User: The target is the ParE toxin of the parDE type II toxin-antitoxin system from Maricaulis.

Target sequence: MFQLVLTRPALDDLDHIARYIYTETGSIAAAQGFLEKLLARSRSMAASPFELGRPREELGPGIRSSVVGNYLIMTRYQGDVLLVLRYVEGHRALAHLLDEPPDP

Starting antibody Fv, numbered sequentially along each chain: VH: EVQLLESGGGLEQPGGSLRLSCVVSGFTFSNYAMNWVRQAPGKGLEWVAIITPTRSKIYHADSVKGRFTISRDDSKNTLFLQMNNLRAEDTAVYYCTTQMNLDDYPTLAFWGQGTLVTVSS VL: DIVMTQSPLSLPVSPGEPASISCRSTQSLLFYDINLLDWYLQKPGQSPQLLIYLASNRYSGVPDRFSGSGSGTYFTLKISRVEAEDFGVYYCVQLLQAPLTFGQGTKLEIK

Predicted starting complex, target first:
């Protein structure tokens, strides 16, 4: 089991995604439903005894990505913590997304 | 080409010690969890231990806890199993195996040829 | 610990005939919507080799006569037409949690 921790950029990503889906669909339920998919996957990853996701060593040590729909969950495993760095739309260039560390 | 090469097996007496090594090539070793799995003569497969890429999790089977220690040296692409206080029931072929994440989920994709450990008085 | 039970333990078949092997777990292997169950073949004198991952996906290079199915606690490996190179011992394994646990093995042997 890992402790799940979301960074501030990851929390901001969730807010952005929710607003985007609401703008596109007019539905709060659709927006909340997809956020729950991302959060449920994140909680499930933390409950696994294993490090899940595709390695992304080009972005830094211990960085991995996991696919949910058209989005990626970008993570770092660090001790007993699973840190969610970002929630990003797939196919974006990843090289620049993690250039700035999360602010407290 | 992926290669996993176990070594360090042999004949030992009960109470003795052995250290197994597994040298890996053909992929970035530090990205993947590594396991030891053993097979007693004429028997099925039994998981022994796992060490994760960041060493965040190390697990040992109850049958070997306190006696065996899995470790890794990423600079040498080598997995180890230190086996202390050996017992006759530890007699087996020991395989190292790489836990790959296919479609983001773990699987034991690559296996070495195995090294035989025999414990007898 | 999750106990994995294979059936049958021995399966004599003639080349060209179909084969079916089952694997049952004492608890669900669903991780969200994915089944964390693999199938392996160990040919005589060789190391185990991966055939099927995540219950139903054929690993690279595995012939399409092999198929996996099932969900939750019950899984099946099928061979539509057994070939000479298919004989050996088949294992299922769960990768949901440590300890990783294997079924007892099913020996596919010439009838």
């Amino acid at each position: 089991m890992f402790q799940l921790v979301l960074t501030r950029p990851a929390l901001d990503d969730l807010d952005h995604i929710a607003r985007y889906i609401y703008t596109e669909t007019g539905s709060i339920a659709a927006a909340q439903g997809f956020l729950e998919k991302l959060l449920a996957r994140s909680r499930s990853m933390a409950a696994s005894p294993f490090e899940l996701g595709r390695p992304r060593e080009e972005l830094g040590p211990g960085i991995r990505s996991s696919v949910v729909g058209n989005y990626l969950i970008m993570t770092r495993y660090q001790g007993d913590v699973l840190l969610v760095l970002r929630y990003v739309e797939g196919h974006r260039a990843l090289a620049h997304l993690l250039d700035e560390p999360p602010d407290p | 080409e992926v290669q996993l090469l176990e070594s360090g097996g042999g004949l030992e007496q009960p109470g003795g010690s052995l250290r197994l090594s597994c040298v890996v090539s053909g992929f970035t070793f530090s990205n993947y969890a590594m396991n030891w799995v053993r097979q007693a003569p004429g028997k099925g497969l039994e998981w022994v231990a796992i060490i994760t890429p960041t060493r965040s999790k190390i697990y040992h089977a109850d049958s070997v806890k306190g006696r065996f220690t899995i470790s890794r040296d990423d600079s040498k692409n080598t997995l180890f199993l230190q086996m202390n206080n050996l017992r006759a029931e530890d007699t087996a072929v020991y395989y190292c195996t790489t836990q790959m994440n296919l479609d983001d989920y773990p699987t034991l994709a690559f296996w070495g040829q195995g090294t035989l450990v025999t414990v007898s008085s | 610990d999750i106990v994995m039970t294979q059936s049958p333990l021995s399966l004599p078949v003639s080349p060209g005939e179909p084969a079916s092997i089952s694997c049952r777990s004492t608890q669900s292997l669903l991780f969200y919507d994915i089944n964390l169950l693999d199938w392996y073949l160990q040919k005589p004198g060789q190391s185990p080799q991966l055939l099927i991952y995540l219950a139903s996906n054929r690993y690279s290079g595995v012939p399409d006569r092999f198929s996996g199915s099932g969900s939750g606690t019950y899984f099946t490996l099928k061979i539509s037409r057994v070939e000479a190179e298919d004989f050996g011992v088949y294992y299922c394994v769960q990768l949901l949690q440590a300890p990783l646990t294997f079924g007892q093995g099913t020996k596919l042997e010439i009838k």

Expert: All structures and binding effects here are computed, and it would take experiments to confirm them.

User: What does light-chain L95->V in CDR-L3 do?

Expert: Predicted affinity is essentially unchanged, so the starting design remains the running best. Leucine only grazes target F50, and the shorter valine does the same. Nearby contacts shuffle, with heavy-chain Y105 reaching target L52 as light-chain F31 leaves it, for no net benefit.

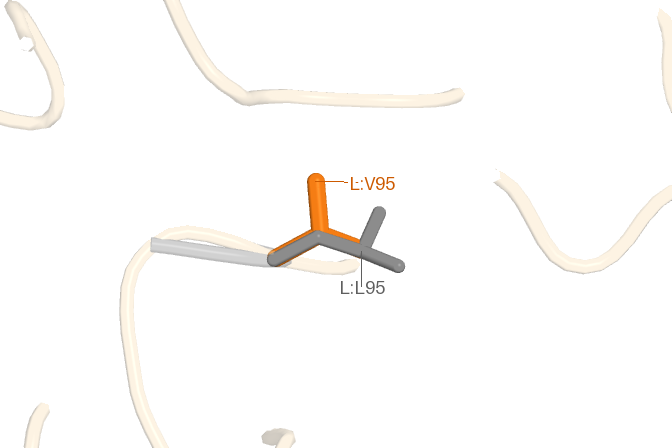
Light-chain L95->V, with no target residue near enough to draw; close-ups show old side chains in gray, new ones in orange and target residues in blue. Only one of the repeated predictions is pictured each time, with dashes for its possible hydrogen bonds; the description keeps to bonds found in a majority of the models.

User: What about heavy-chain T52->S in CDR-H2?

Expert: It is predicted to bind worse and is dropped. Threonine hydrogen-bonds to target E51 and rests against it, whereas the serine variant cannot be placed reliably. Serine keeps the hydroxyl but lacks the methyl group, so threonine's branched shape may help it fit here.

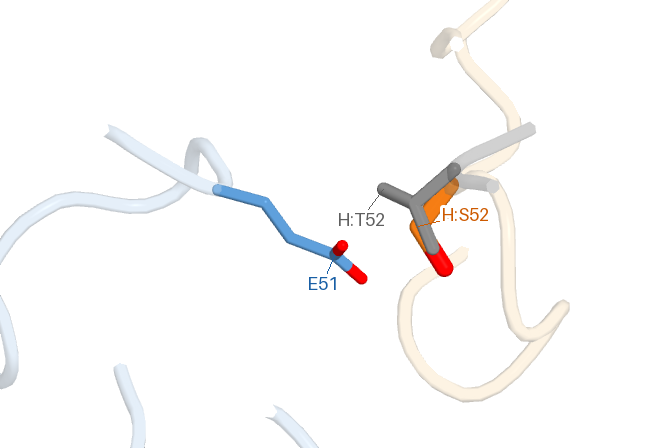
Heavy-chain T52->S beside target E51.

User: And heavy-chain T52->Y together with light-chain Q97->M?

Expert: That pair is far inferior by the score, and neither swap stays. Heavy-chain T52 sits against target E51, while light-chain Q97 only skims target P49 and F50. The variant has no dependable pose. A tyrosine ring could crowd E51, but the two swaps cannot be judged separately.

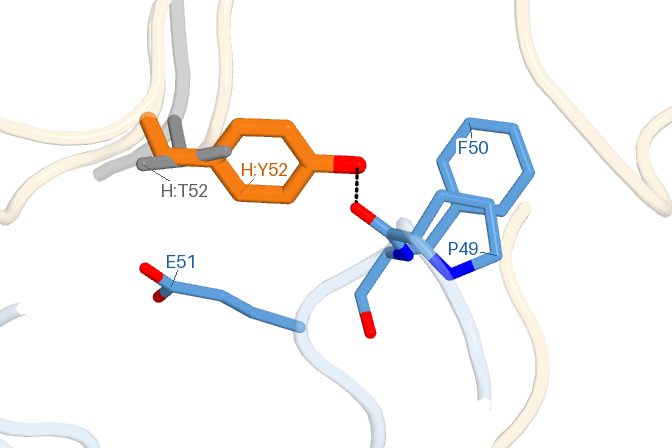
Heavy-chain T52->Y with target P49, F50 and E51.

User: How does heavy-chain Y105->A in CDR-H3 fare?

Expert: Predicted affinity falls sharply, so tyrosine stays. It hydrogen-bonds to target R41, on a helix, and alanine has neither the reach nor a polar side chain to do so. The binding mode becomes uncertain, leaving open whether the bond or the ring's bulk matters more.

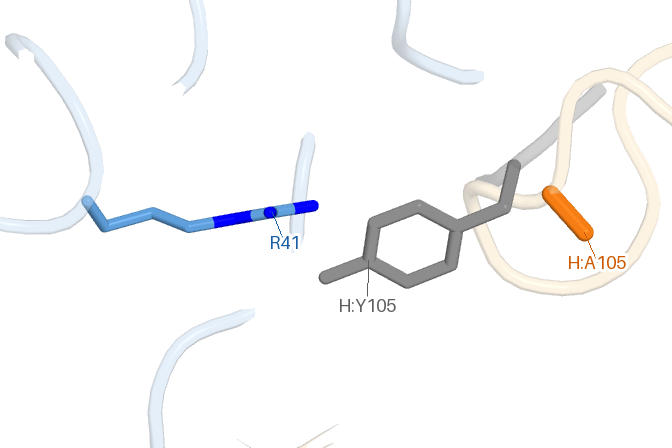
Heavy-chain Y105->A and target R41.

User: What happens with heavy-chain P53->K in CDR-H2?

Expert: It is a much poorer predicted binder and is set aside. Proline nestles against target E51. Lysine might seem a natural partner for glutamate, yet no reliable pose emerges. Its long side chain may be hard to fit into this part of the loop.

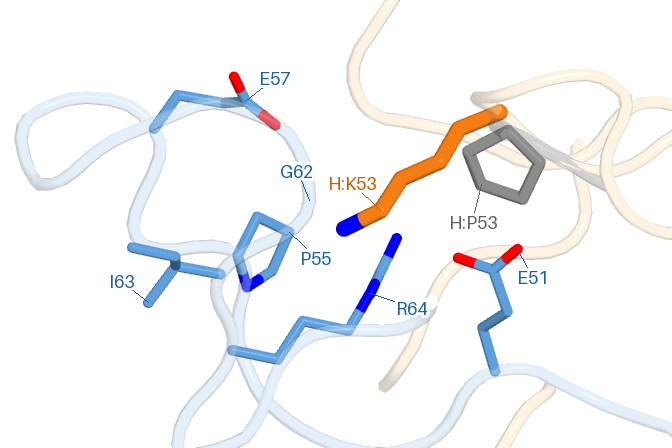
Heavy-chain P53->K laid onto the earlier pose, near target E51, P55, E57 and R64.

User: Suppose heavy-chain P53->K comes with heavy-chain N31->L in CDR-H1?

Expert: This is also predicted to bind far worse, and the starting design stands. Heavy-chain N31 lies against target P55 and E57 and makes a backbone hydrogen bond with target R64. The variant's placement is too uncertain to show what survives. Since lysine alone already does badly, this says little about leucine.

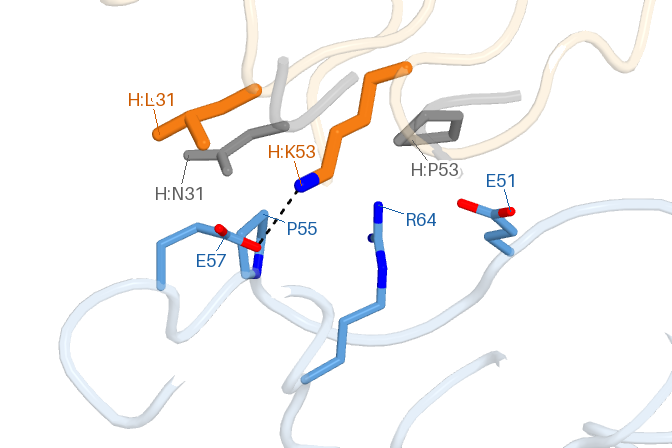
Heavy-chain N31->L and P53->K with target E51, P55, E57 and R64.

User: What does the next round show for light-chain A98->P in CDR-L3?

Expert: Predicted affinity rises substantially, making this the running best. Alanine hardly reaches target P49 and F50, whereas proline sits snugly against both, and heavy-chain P106 now meets F50 too. The ring probably supplies the nonpolar surface that this hydrophobic target loop favors, and it may also stiffen CDR-L3.

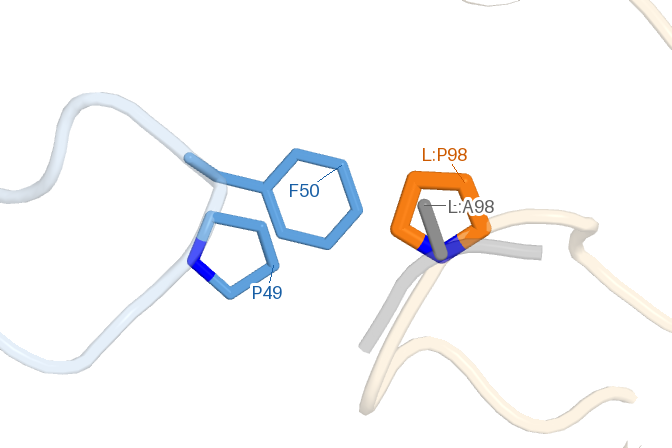
Light-chain A98->P next to target P49 and F50.

User: From there, what about heavy-chain T52->V with light-chain P98->G?

Expert: The result is much inferior by the score, so both are discarded. Valine removes the hydroxyl that bonds to target E51, and glycine removes the ring that covers target P49 and F50. With no trustworthy pose and no test of either swap alone, the loss cannot be apportioned.

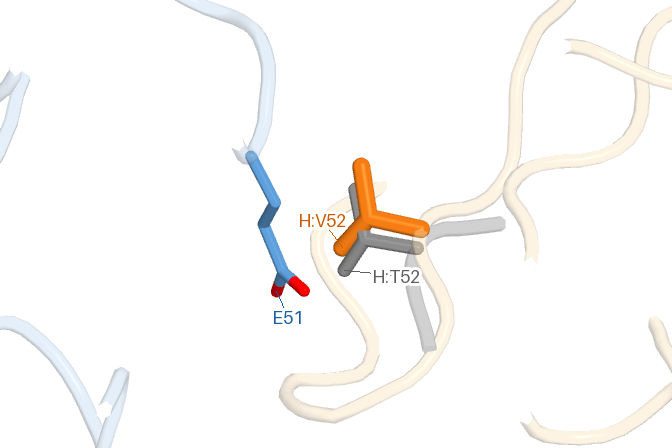
Heavy-chain T52->V alongside target E51.

User: How about heavy-chain N101->R in CDR-H3?

Expert: It is a poorer predicted binder, and asparagine is kept. Asparagine hydrogen-bonds to the backbone of target E51 and G53 and touches target L52. Arginine merely leans on G53, and heavy-chain D104 loses its backbone bond and packing with that glycine. The longer side chain seems to upset this close fit, and its positive charge may be unwelcome near target R64.

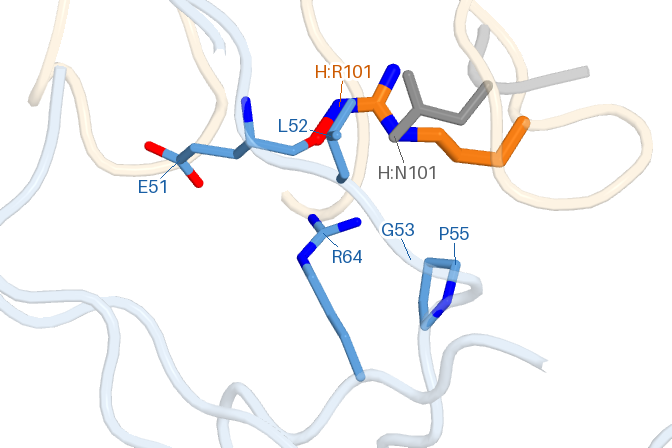
Heavy-chain N101->R among target E51, L52, G53, P55 and R64.

User: And light-chain L95->P?

Expert: It is about level by the score and is not adopted. Proline, like leucine, only brushes target F50. Heavy-chain Y59 gains a hydrogen bond to the backbone of target P49 and contact with F50, without a clear payoff. As with valine, this peripheral position appears tolerant.

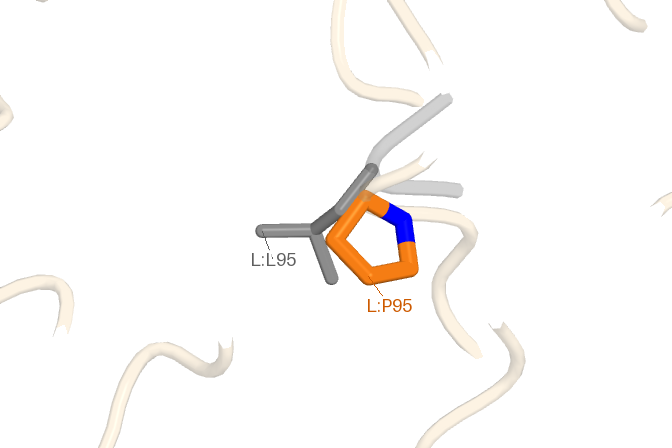
Light-chain L95->P, with no target residue close enough to appear.

User: What does heavy-chain P53->K do now that light-chain P98 is in place?

Expert: Predicted affinity again falls steeply, and the swap is rejected. This time there is a pose to examine, in which lysine trades proline's contact with target E51 for a salt bridge to target E57. Meanwhile, heavy-chain N31 and T54 lose their backbone hydrogen bonds with target R64 and E51, respectively, and heavy-chain S56 leaves target F2. The salt bridge apparently cannot pay for the disturbance around it.

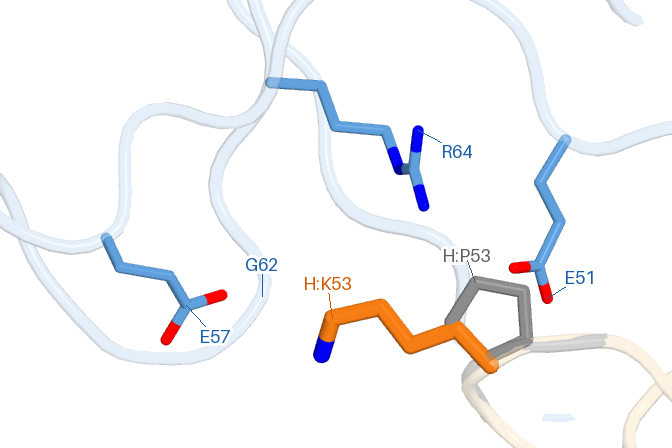
Heavy-chain P53->K with target E51, E57, G62 and R64.

User: What about heavy-chain D104->L and Y105->Q together?

Expert: The pair is predicted to bind worse and is not carried forward. Heavy-chain D104 lies against target G53 and S66 and hydrogen-bonds to the backbone of G53 and V67. Leucine instead meets target R41, M45 and L52, while glutamine holds no lasting contact where tyrosine engaged R41 and L52.

The pose shifts, and heavy-chain D103 takes over the G53 backbone bond. Heavy-chain N101 loses its own bond to G53, and light-chain L100 leaves target F50. The new hydrophobic contacts seem not to replace the old network, though either swap could be responsible.

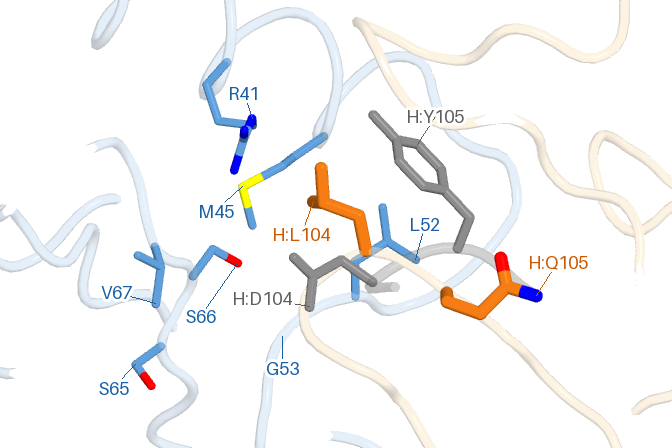
Heavy-chain D104->L and Y105->Q near target R41, M45, L52, G53, S66 and V67.

User: How does heavy-chain Q99->F in CDR-H3 fare with light-chain L95->N?

Expert: This combination is a better predicted binder and becomes the running best. Heavy-chain Q99 makes only glancing contact with target F50 in the preceding design, while phenylalanine settles against it. Light-chain position 95 stays marginal, and heavy-chain N101 gains a hydrogen bond to target R64. Aromatic packing is a plausible explanation, but neither swap is tested alone, so the credit belongs to the pair.

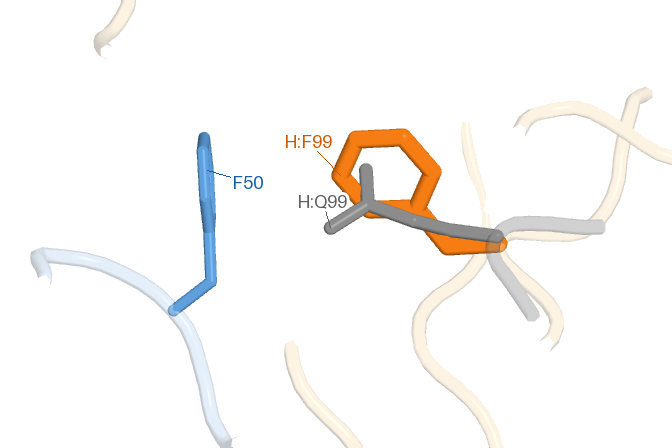
Heavy-chain Q99->F beside target F50.

User: What happens with heavy-chain N101->E?

Expert: Predicted affinity holds roughly steady, so asparagine remains. Glutamate keeps the contact with target G53 and turns the hydrogen bond to target R64 into a salt bridge, but gives up the bond to the backbone of target E51. Other contacts come and go, including the loss of heavy-chain P106 against target F50. The gains and losses appear to cancel.

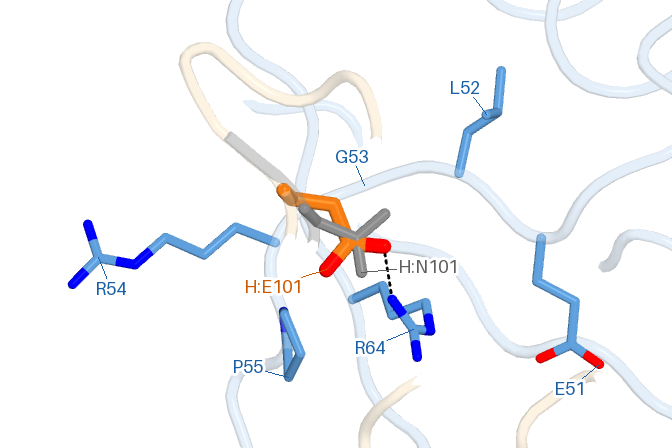
Heavy-chain N101->E near target E51, G53, P55 and R64.

User: And heavy-chain P53->A?

Expert: It is superior by the score and takes over as the running best. Proline rests against target E51, whereas alanine makes a backbone hydrogen bond to it. Heavy-chain S56 also gains a bond to the backbone of target G79, although it leaves target F2. Heavy-chain T52 loses its hydrogen bond to E51, and heavy-chain T54 its packing there.

Proline has no backbone NH to donate, and alanine supplies one. Lysine has one too yet fares badly, so the benefit probably also depends on a small side chain.

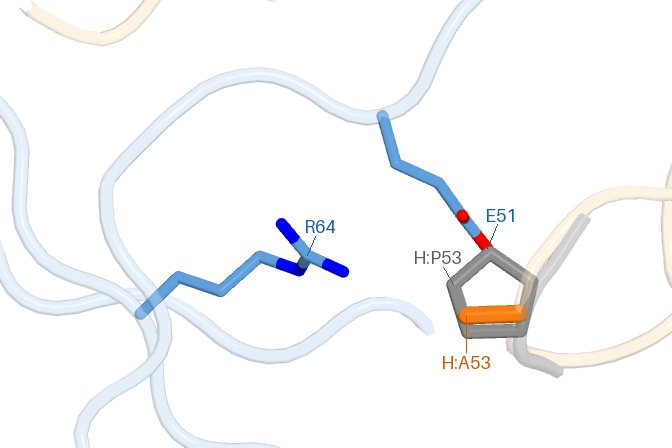
Heavy-chain P53->A with target E51 and R64.

User: What about light-chain D33->G in CDR-L1?

Expert: It is predicted to bind about as well, and the running best is unchanged. Aspartate only just reaches target R41, and glycine has no persistent target contact. Heavy-chain N101 regains its bond to the backbone of target G53, and light-chain F31 touches target A47. Despite their opposite charges, the aspartate and arginine seem to contribute little as a pair.

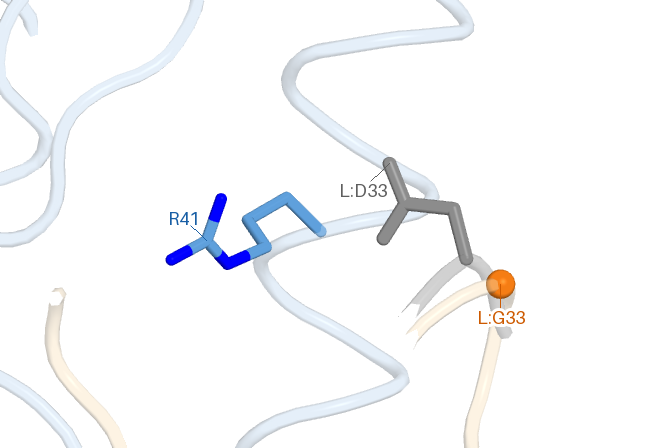
Light-chain D33->G and target R41.

User: Which design comes out best overall?

Expert: The best carries heavy-chain P53->A and Q99->F with light-chain L95->N and A98->P. It is predicted to bind far better than the start, and its interface is modelled with confidence.

Final sequence: VH: EVQLLESGGGLEQPGGSLRLSCVVSGFTFSNYAMNWVRQAPGKGLEWVAIITATRSKIYHADSVKGRFTISRDDSKNTLFLQMNNLRAEDTAVYYCTTFMNLDDYPTLAFWGQGTLVTVSS VL: DIVMTQSPLSLPVSPGEPASISCRSTQSLLFYDINLLDWYLQKPGQSPQLLIYLASNRYSGVPDRFSGSGSGTYFTLKISRVEAEDFGVYYCVQNLQPPLTFGQGTKLEIK

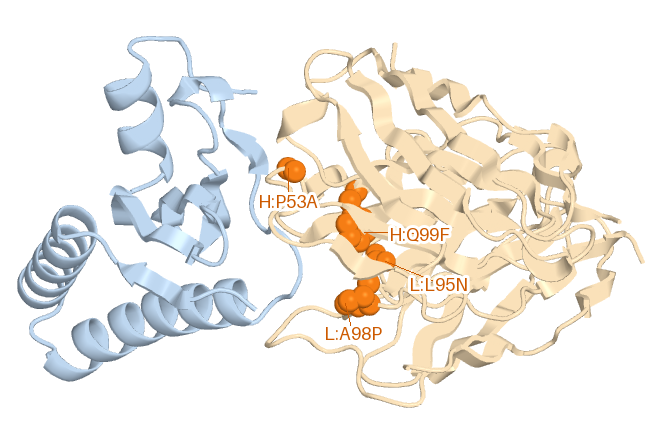
The final complex, with the target in pale blue, the binder in pale orange and side chains that differ from the start as orange spheres.

User: So what does this target want from a binder?

Expert: The predictions favor a close fit around the target loop from P49 to G53. Target F50 suits nonpolar neighbors, above all proline at light-chain 98, joined by heavy-chain I50, F99 and P106 and light-chain L100. Target E51 suits compact residues and hydrogen-bond donors in CDR-H2, with threonine at heavy-chain 52 and 54 and alanine at 53.

In CDR-H3, the predictions favor asparagine or glutamate at heavy-chain 101 near target R64, and keeping heavy-chain D104 against the target backbone and the bulky heavy-chain Y105 against target L52. Heavy-chain K57 also pairs with target D80, though no swap tests its importance. Light-chain 95 and 33 look tolerant.

The modelled results argue against lysine at heavy-chain 53, arginine at 101, serine at 52 and alanine at 105, and against gaining a salt bridge at the expense of the surrounding backbone hydrogen bonds.